# Reading a nanobody interface on a Deinococcus ABM domain

A tryptophan on a helix marks one edge of the site on our target, an ABM domain-containing protein from Deinococcus. From there, the site runs through a loop and onto neighbouring strands. All structures and outcomes here are model predictions, so experiments might tell a different story.

Target sequence: MMLSGEWVHYTEQRGDLPRLWALAQTWAKLPGFAGAEVLYSPGQATKAGELYLLVSRWQGEVPQLELPAGAKGWSFAVLPPEARPR

Starting nanobody: QVQLQESGGGLVQPGGSLRLSCAASGSIFSSYIFGWYRQAPGKQREQVATITIGSATVYADSVKGRFTISRDNAKNTVYLQMNSLKPEDTAVYYCNAKLAFGPPRGAQSWGQGTQVTVSS

In silico complex, binder last:
């Protein structure tokens, strides 16, 4: 059994910032939510819109998150300080 | 920036109860995730309980079933109800606030702490 630590979920979505923001508001009510921010990538816009990245932080493992169509997601555990290279 | 003031600490016998309060001012209370942390002498500060903007909670294993975090948005106050207190719960208890939406680390506010002592 792994000890609980901080996790980060990355949600990539092109366009529809209002939908992405509404998603983040929903997740902010879930147990373990520890904060979020939305980033964008200047210079990567297409006809379909800006490229957004919702970065959400979680206490313990990320729960099962439902992603809207066209969004992609990945979860990563934060590397503990003891495991850093010297 | 939100300012936090804890109260309600004191000396209590094992098995007793205490309720801590954390009054928040200077910012929009409903925008914050709150938590209670504690630090015993010579030990690192540890998370005790957190509560989201939607009132969902997380507890440290050592306090589950004994402690309850709650928030009252109308009173701008966070509570920690501590029941079945043990000597190992002796610590300074700190209230913490963090914006739900904002950059990591450095966006937190801390109270000055309140001492809880569980002793015969």
């Amino acid at each position: 059994m792994m000890l609980s630590g901080e996790w980060v979920h990355y949600t990539e979505q092109r366009g529809d910032l209002p939908r992405l923001w509404a998603l983040a508001q929903t997740w902010a009510k879930l147990p373990g939510f520890a904060g979020a921010e939305v980033l964008y990538s200047p210079g990567q816009a297409t006809k379909a819109g800006e490229l957004y990245l919702l970065v959400s932080r979680w206490q313990g493992e990320v729960p099962q998150l439902e992603l809207p169509a066209g969004a992609k997601g990945w979860s990563f555990a934060v590397l503990p300080p003891e495991a850093r290279p010297r | 920036q939100v300012q936090l003031q804890e109260s309600g600490g004191g000396l209590v016998q094992p098995g007793g109860s205490l309720r801590l309060s954390c009054a928040a001012s200077g910012s929009i209370f409903s925008s914050y995730i709150f938590g209670w942390y504690r630090q015993a002498p010579g030990k690192q500060r540890e998370q005790v309980a957190t509560i989201t903007i939607g009132s969902a909670t997380v507890y440290a294993d050592s306090v589950k079933g004994r402690f309850t975090i709650s928030r009252d948005n109308a009173k701008n106050t966070v509570y920690l109800q501590m029941n079945s207190l043990k000597p190992e719960d002796t610590a300074v208890y700190y209230c913490n606030a963090k914006l739900a939406f904002g950059p990591p680390r450095g966006a937190q506010s801390w109270g000055q702490g309140t001492q809880v002592t569980v002793s015969s």

Residues are numbered sequentially along each chain, without an antibody numbering scheme. At the start, the binder's CDR3 loop sets F101 against target W21, A24, Q25, A28, F33 and A36, while binder A100 and G102 pair with the backbone of target A36. CDR2 lies by the helix end and loop, and binder Q47 and T50 hydrogen-bond to target Q59.

Each round mutates the baseline, meaning the best binder so far.

## Round 1

Q: If we swap in T52W+I53Y+K98I, does the binder hold the target any differently?

A: Yes, its predicted hold is far weaker. In the baseline, binder T52 grazes target A28, K29, L30 and F33, binder I53 rests on target A28, and binder K98 brushes target A34. The variant has no reliable placement. The new aromatic rings may crowd the helix end, though the mutations cannot be judged separately.

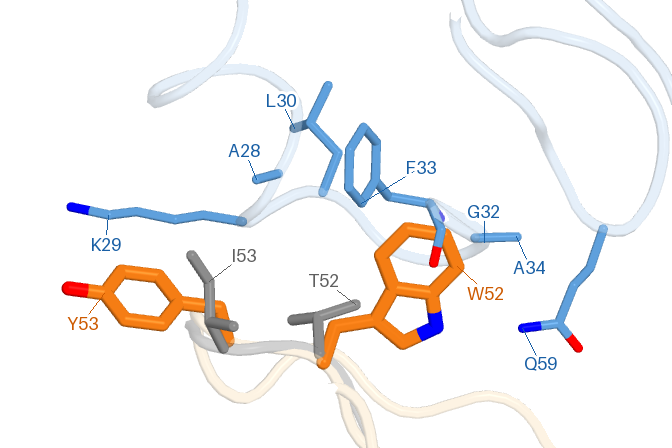
T52W and I53Y are laid onto the earlier pose near target A28, K29 and F33, with old side chains gray, new ones orange and target residues blue. The close-ups each come from a single predicted structure, whose polar contacts are dashed; only those that persist from model to model count as bonds in the text.

## Round 2

Q: What does T52I+P104K do to binding?

A: It greatly impairs predicted binding. Binder T52 skims the target loop and binder P104 leans on target R57, but the variant cannot be positioned with confidence. Isoleucine removes a hydroxyl near the loop backbone, and lysine brings positive charge toward an arginine. Either could be responsible.

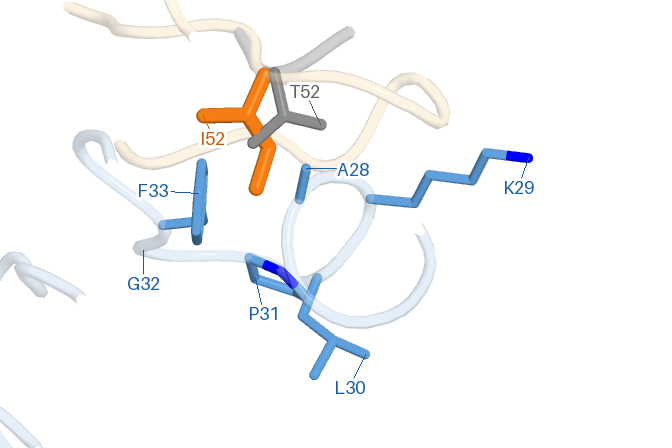
T52I is overlaid on the earlier pose beside target A28 through F33.

## Round 3

Q: Does binding survive I33Y+G102I intact?

A: No, it weakens sharply in the model. Binder I33, in CDR1, sits against target F33 and A34, while the backbone of binder G102 bonds to target A36 and R57. The variant's contacts are uncertain. Both mutations add bulk where the chains come close, which may disturb the backbone pairing.

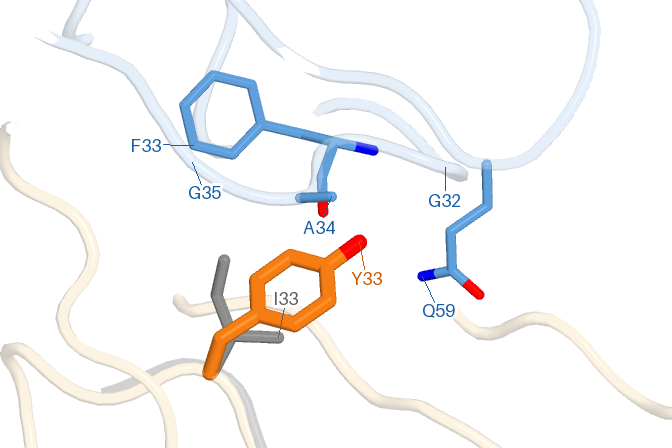
I33Y is overlaid on the earlier pose near target F33, A34 and Q59.

## Round 4

Q: Can I33T+P103G out-bind the baseline?

A: No, it is predicted to fall far short. Binder I33 covers target F33 and A34, and binder P103 lightly meets target E37 and R57. No dependable arrangement emerges after mutation. Threonine offers less hydrophobic surface, and glycine may loosen a loop that proline restrains. The starting design remains the baseline.

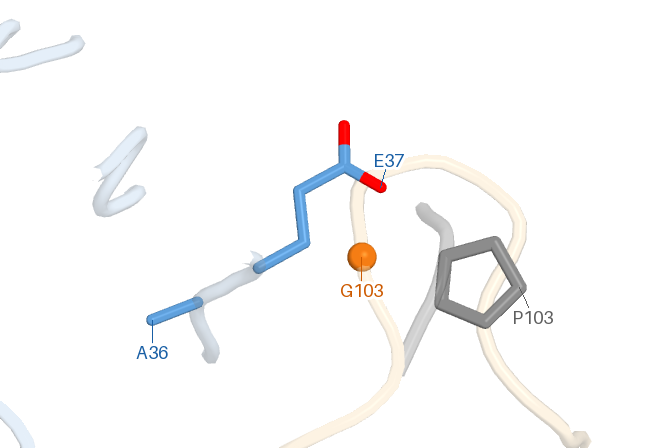
P103G is shown with target A36 and E37.

## Round 5

Q: With I28N+A107G swapped in, does the binder's hold change?

A: Yes, it is predicted to hold on better. Neither binder position, 28 in CDR1 or 107 in CDR3, keeps in contact with the target before or after, so their contacts do not explain the gain. An effect on loop shape is possible. Both mutations join the baseline.

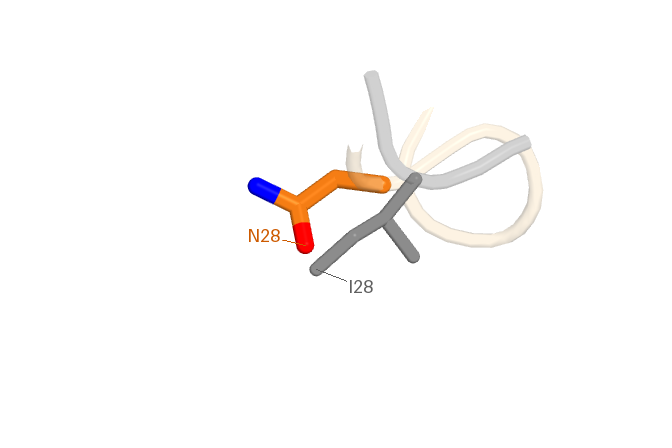
I28N is shown, with no target residue near enough to draw.

## Round 6

Q: How does S30D+T52N+K98R affect binding?

A: It enhances predicted binding. Where binder T52 only skimmed the surface, N52 hydrogen-bonds to the backbone of target A28 and L30 and lies against target K29. An amide suits the exposed backbone groups at a helix end. Binder K98 already bonds to the backbone of target A34 in this baseline, and R98 does likewise. Binder position 30 makes no lasting contact either way.

T52N is the most visible explanation, but it is not tested alone. All three mutations carry forward.

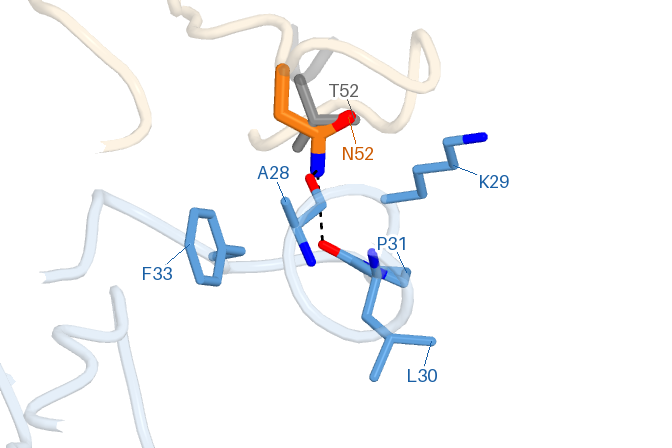
T52N is shown among target A28, K29, L30, P31 and F33.

## Round 7

Q: Does binding come through D30S+A56G+G107E intact?

A: No, the computed binding is much weaker. Binder A56 rests on target P31, whereas G56 only grazes target K29 and P31. Binder positions 30 and 107 stay off the interface. Losing alanine's methyl group may cost a snug contact, although indirect effects of the other mutations remain possible.

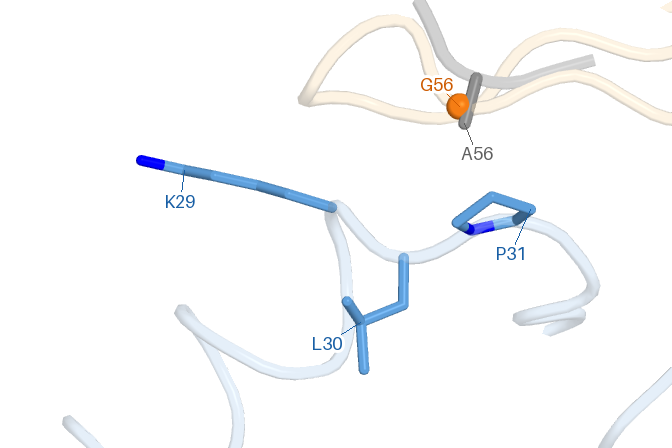
A56G is shown beside target K29, L30 and P31.

## Round 8

Q: Can G54E bind more tightly than the baseline?

A: No, its predicted binding falls far short. Binder G54 just reaches target A28 and K29, and the glutamate variant has no trustworthy placement. A nearby lysine might seem to invite a negative charge, but this CDR2 turn probably needs glycine's small size or backbone freedom.

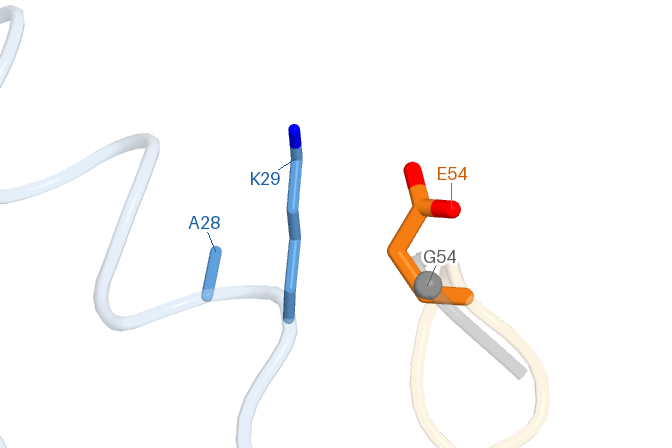
G54E is shown next to target A28 and K29.

## Round 9

Q: If we introduce I33L+G54K+F101M, does the binder grip any differently?

A: Yes, it loses much of its modelled grip. The baseline has binder I33 on target F33 and A34, binder G54 near target K29, and binder F101 on the patch around target W21 and A28. The variant's position is unresolved. Methionine may fit that patch less well than a flat ring, but the other mutations could also contribute.

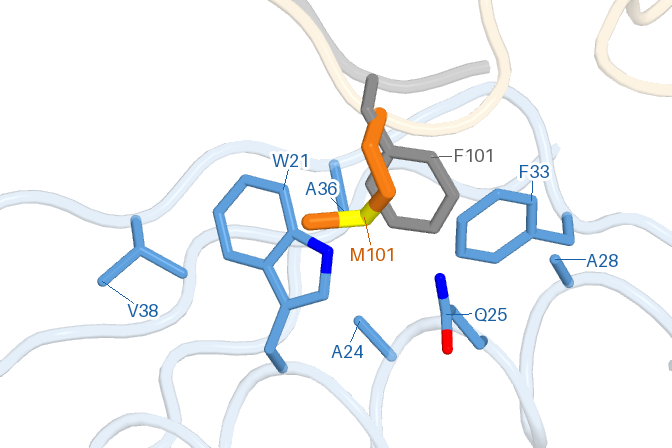
F101M is shown with target W21, A24, Q25, A28 and F33.

## Round 10

Q: What does R105G do to binding?

A: It enhances binding in the prediction. Neither arginine nor glycine at binder position 105 has a persistent target contact, so the cause is not evident. Glycine might ease the CDR3 turn, or losing a positive charge might help a loop that approaches target R57. R105G enters the baseline.

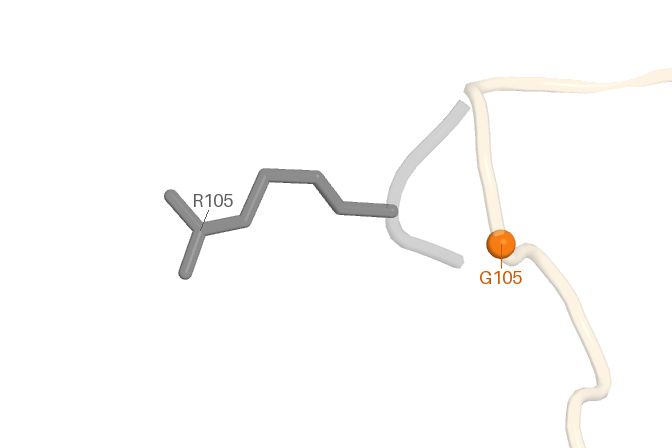
R105G is shown, with no target residue within drawing range.

## Round 11

Q: Does binding survive I33V+G54D+F101Y intact?

A: No, it is predicted to weaken greatly. Binder F101 now lies on target W21, A24, Q25, A28 and A36, while binder I33 and G54 have their earlier contacts. The variant cannot be placed reliably. Valine trims a hydrophobic contact, aspartate replaces the turn's glycine, and tyrosine brings a hydroxyl to a largely nonpolar patch. Any of these could matter.

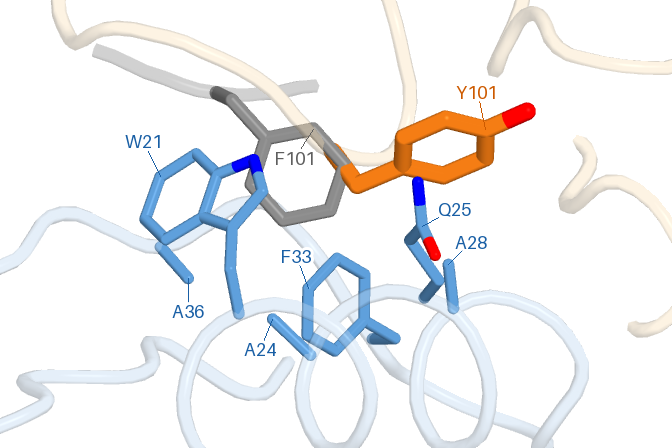
F101Y is shown with target W21, A24, Q25, A28 and A36.

## Round 12

Q: Can A56G+G102S out-bind the baseline?

A: No, it falls far behind in the model. Binder S102 keeps glycine's backbone bonds to target A36 and R57. Binder G56, however, gives up alanine's contact with target P31 and merely brushes target K29. This echoes round 7 and suggests that the methyl group matters, although serine may carry its own cost.

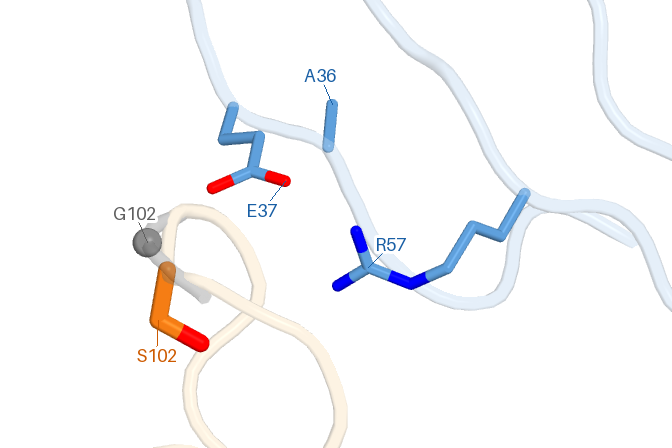
G102S is shown beside target A36, E37 and R57.

## Round 13

Q: Does swapping in N52V+F101Y alter the binder's hold?

A: Yes, the expected hold is far poorer. Valine cannot make the side-chain bonds from binder N52 to target A28 and L30, and tyrosine again changes the ring facing target W21. Both are plausible causes, but the variant's placement is too uncertain to show new contacts.

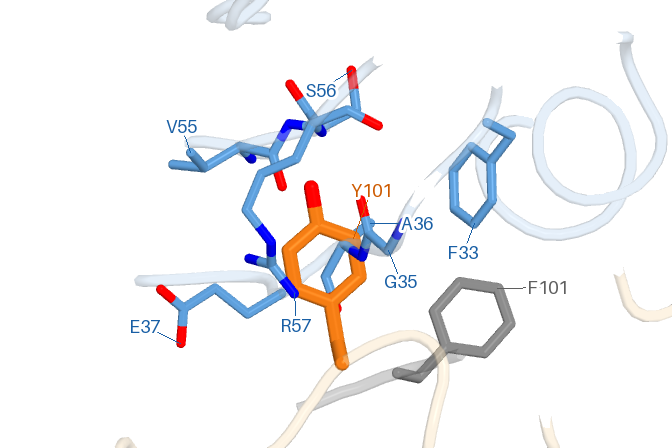
F101Y is overlaid on the earlier pose with target F33, A36, E37 and R57.

## Round 14

Q: What effect does A56V have on binding?

A: It severely impairs predicted binding. Binder V56 still meets target P31, as alanine does, but target Q59 loses its hydrogen bond from binder T50 and its packing against binder V58. The branched side chain may nudge CDR2 out of position. Together with the glycine variants, this suggests that alanine is about the size that fits.

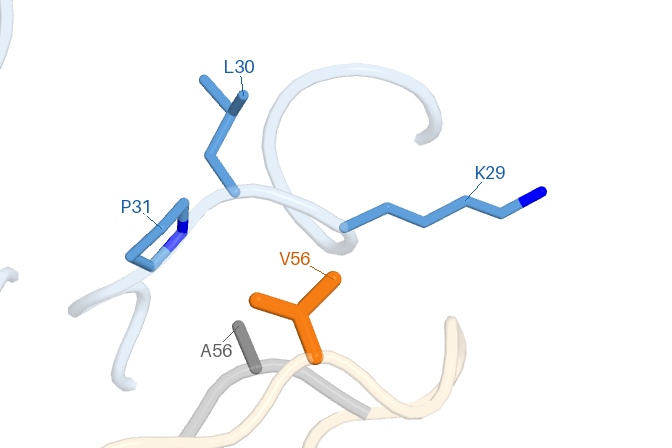
A56V is shown against target K29, L30 and P31.

## Round 15

Q: Does binding withstand N52Y+R98M+F101V?

A: No, it drops steeply in the prediction, and no convincing arrangement is found. The mutations remove the binder groups that bond to the backbone of target A28, L30 and A34, along with the ring facing target W21. The loss cannot be assigned to any one of them.

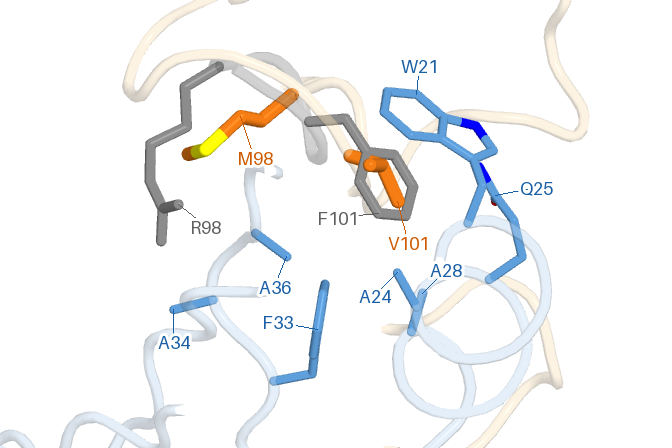
F101V and R98M are shown with target W21, A28, F33 and A34.

## Round 16

Q: Can P104W out-bind the baseline?

A: No, it is predicted to fall short. Binder P104 rests on target R57, while W104 contacts target V55 and R57 and bonds through its backbone to target E37. Meanwhile, binder G102 loses its backbone bond to target R57. The added contacts apparently do not repay that disturbance.

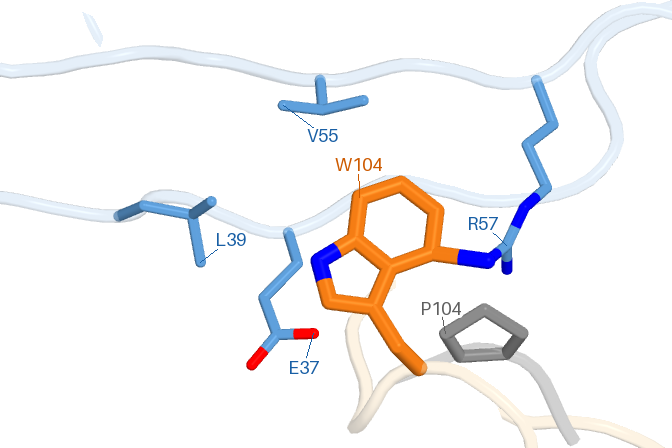
P104W is shown with target E37, L39, V55 and R57.

## Round 17

Q: If we swap in P103R+P104W, does the binder hold on any differently?

A: Yes, its predicted hold is far weaker. Binder W104 lies against target E37, V55 and R57 and again makes the backbone bond to target E37, while binder G102 again loses its bond to target R57. Binder P103 grazes target E37 and R57, but R103 only brushes the glutamate. Since the drop exceeds that for P104W alone, P103R probably adds a cost, perhaps by loosening the loop.

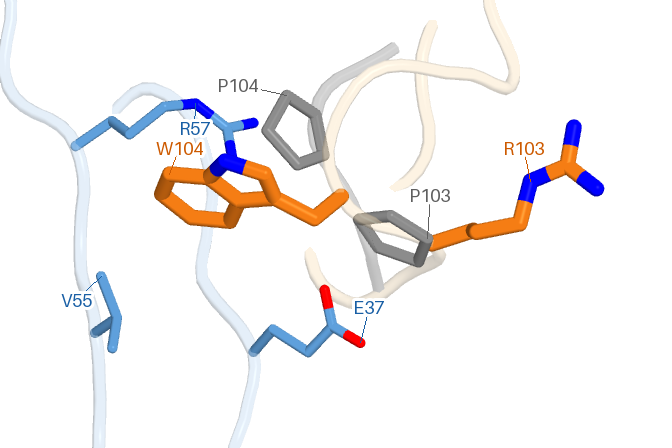
P104W and P103R are shown near target E37, V55 and R57.

## The resulting design

The best design is the baseline from round 10, carrying I28N+S30D+T52N+K98R+R105G+A107G. It is predicted to bind far better than the start, and its interface is modelled with confidence.

Final sequence: QVQLQESGGGLVQPGGSLRLSCAASGSNFDSYIFGWYRQAPGKQREQVATINIGSATVYADSVKGRFTISRDNAKNTVYLQMNSLKPEDTAVYYCNARLAFGPPGGGQSWGQGTQVTVSS

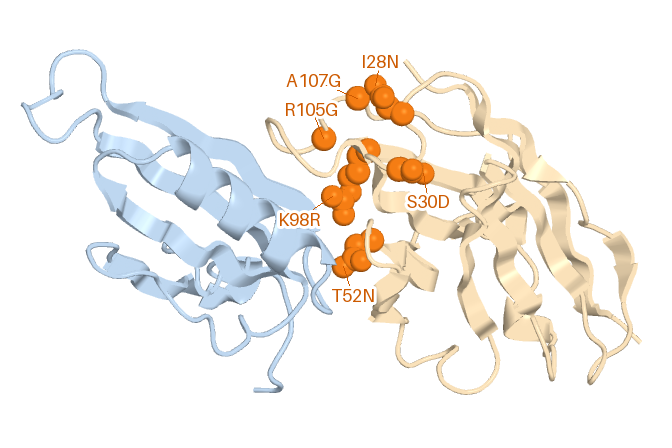
The whole final complex is shown with the target pale blue, the binder pale orange and side chains that differ from the start as orange spheres.

## What this target wants from a binder

The predictions favor a CDR3 that pairs with the target strand, with binder A100 and G102 bonded to the backbone of target A36. They favor keeping phenylalanine at binder 101 against the helix bearing target W21, and isoleucine at binder 33 over target F33 and A34, although these positions change only alongside others. Proline at binder 104 is preferred to tryptophan beside target R57.

In CDR2, the predictions favor compact residues: asparagine at 52 for the backbone of target A28 and L30, glycine at 54, and alanine at 56 against target P31. Further support comes from binder I53 on target A28, binder R98 on the backbone of target A34, and binder Q47, T50 and V58 around target Q59. Away from direct contact, glycine is preferred to arginine at binder 105.

The predictions argue against charged replacements for binder G54, resizing binder A56, and adding bulk that gains contacts at the expense of existing hydrogen bonds.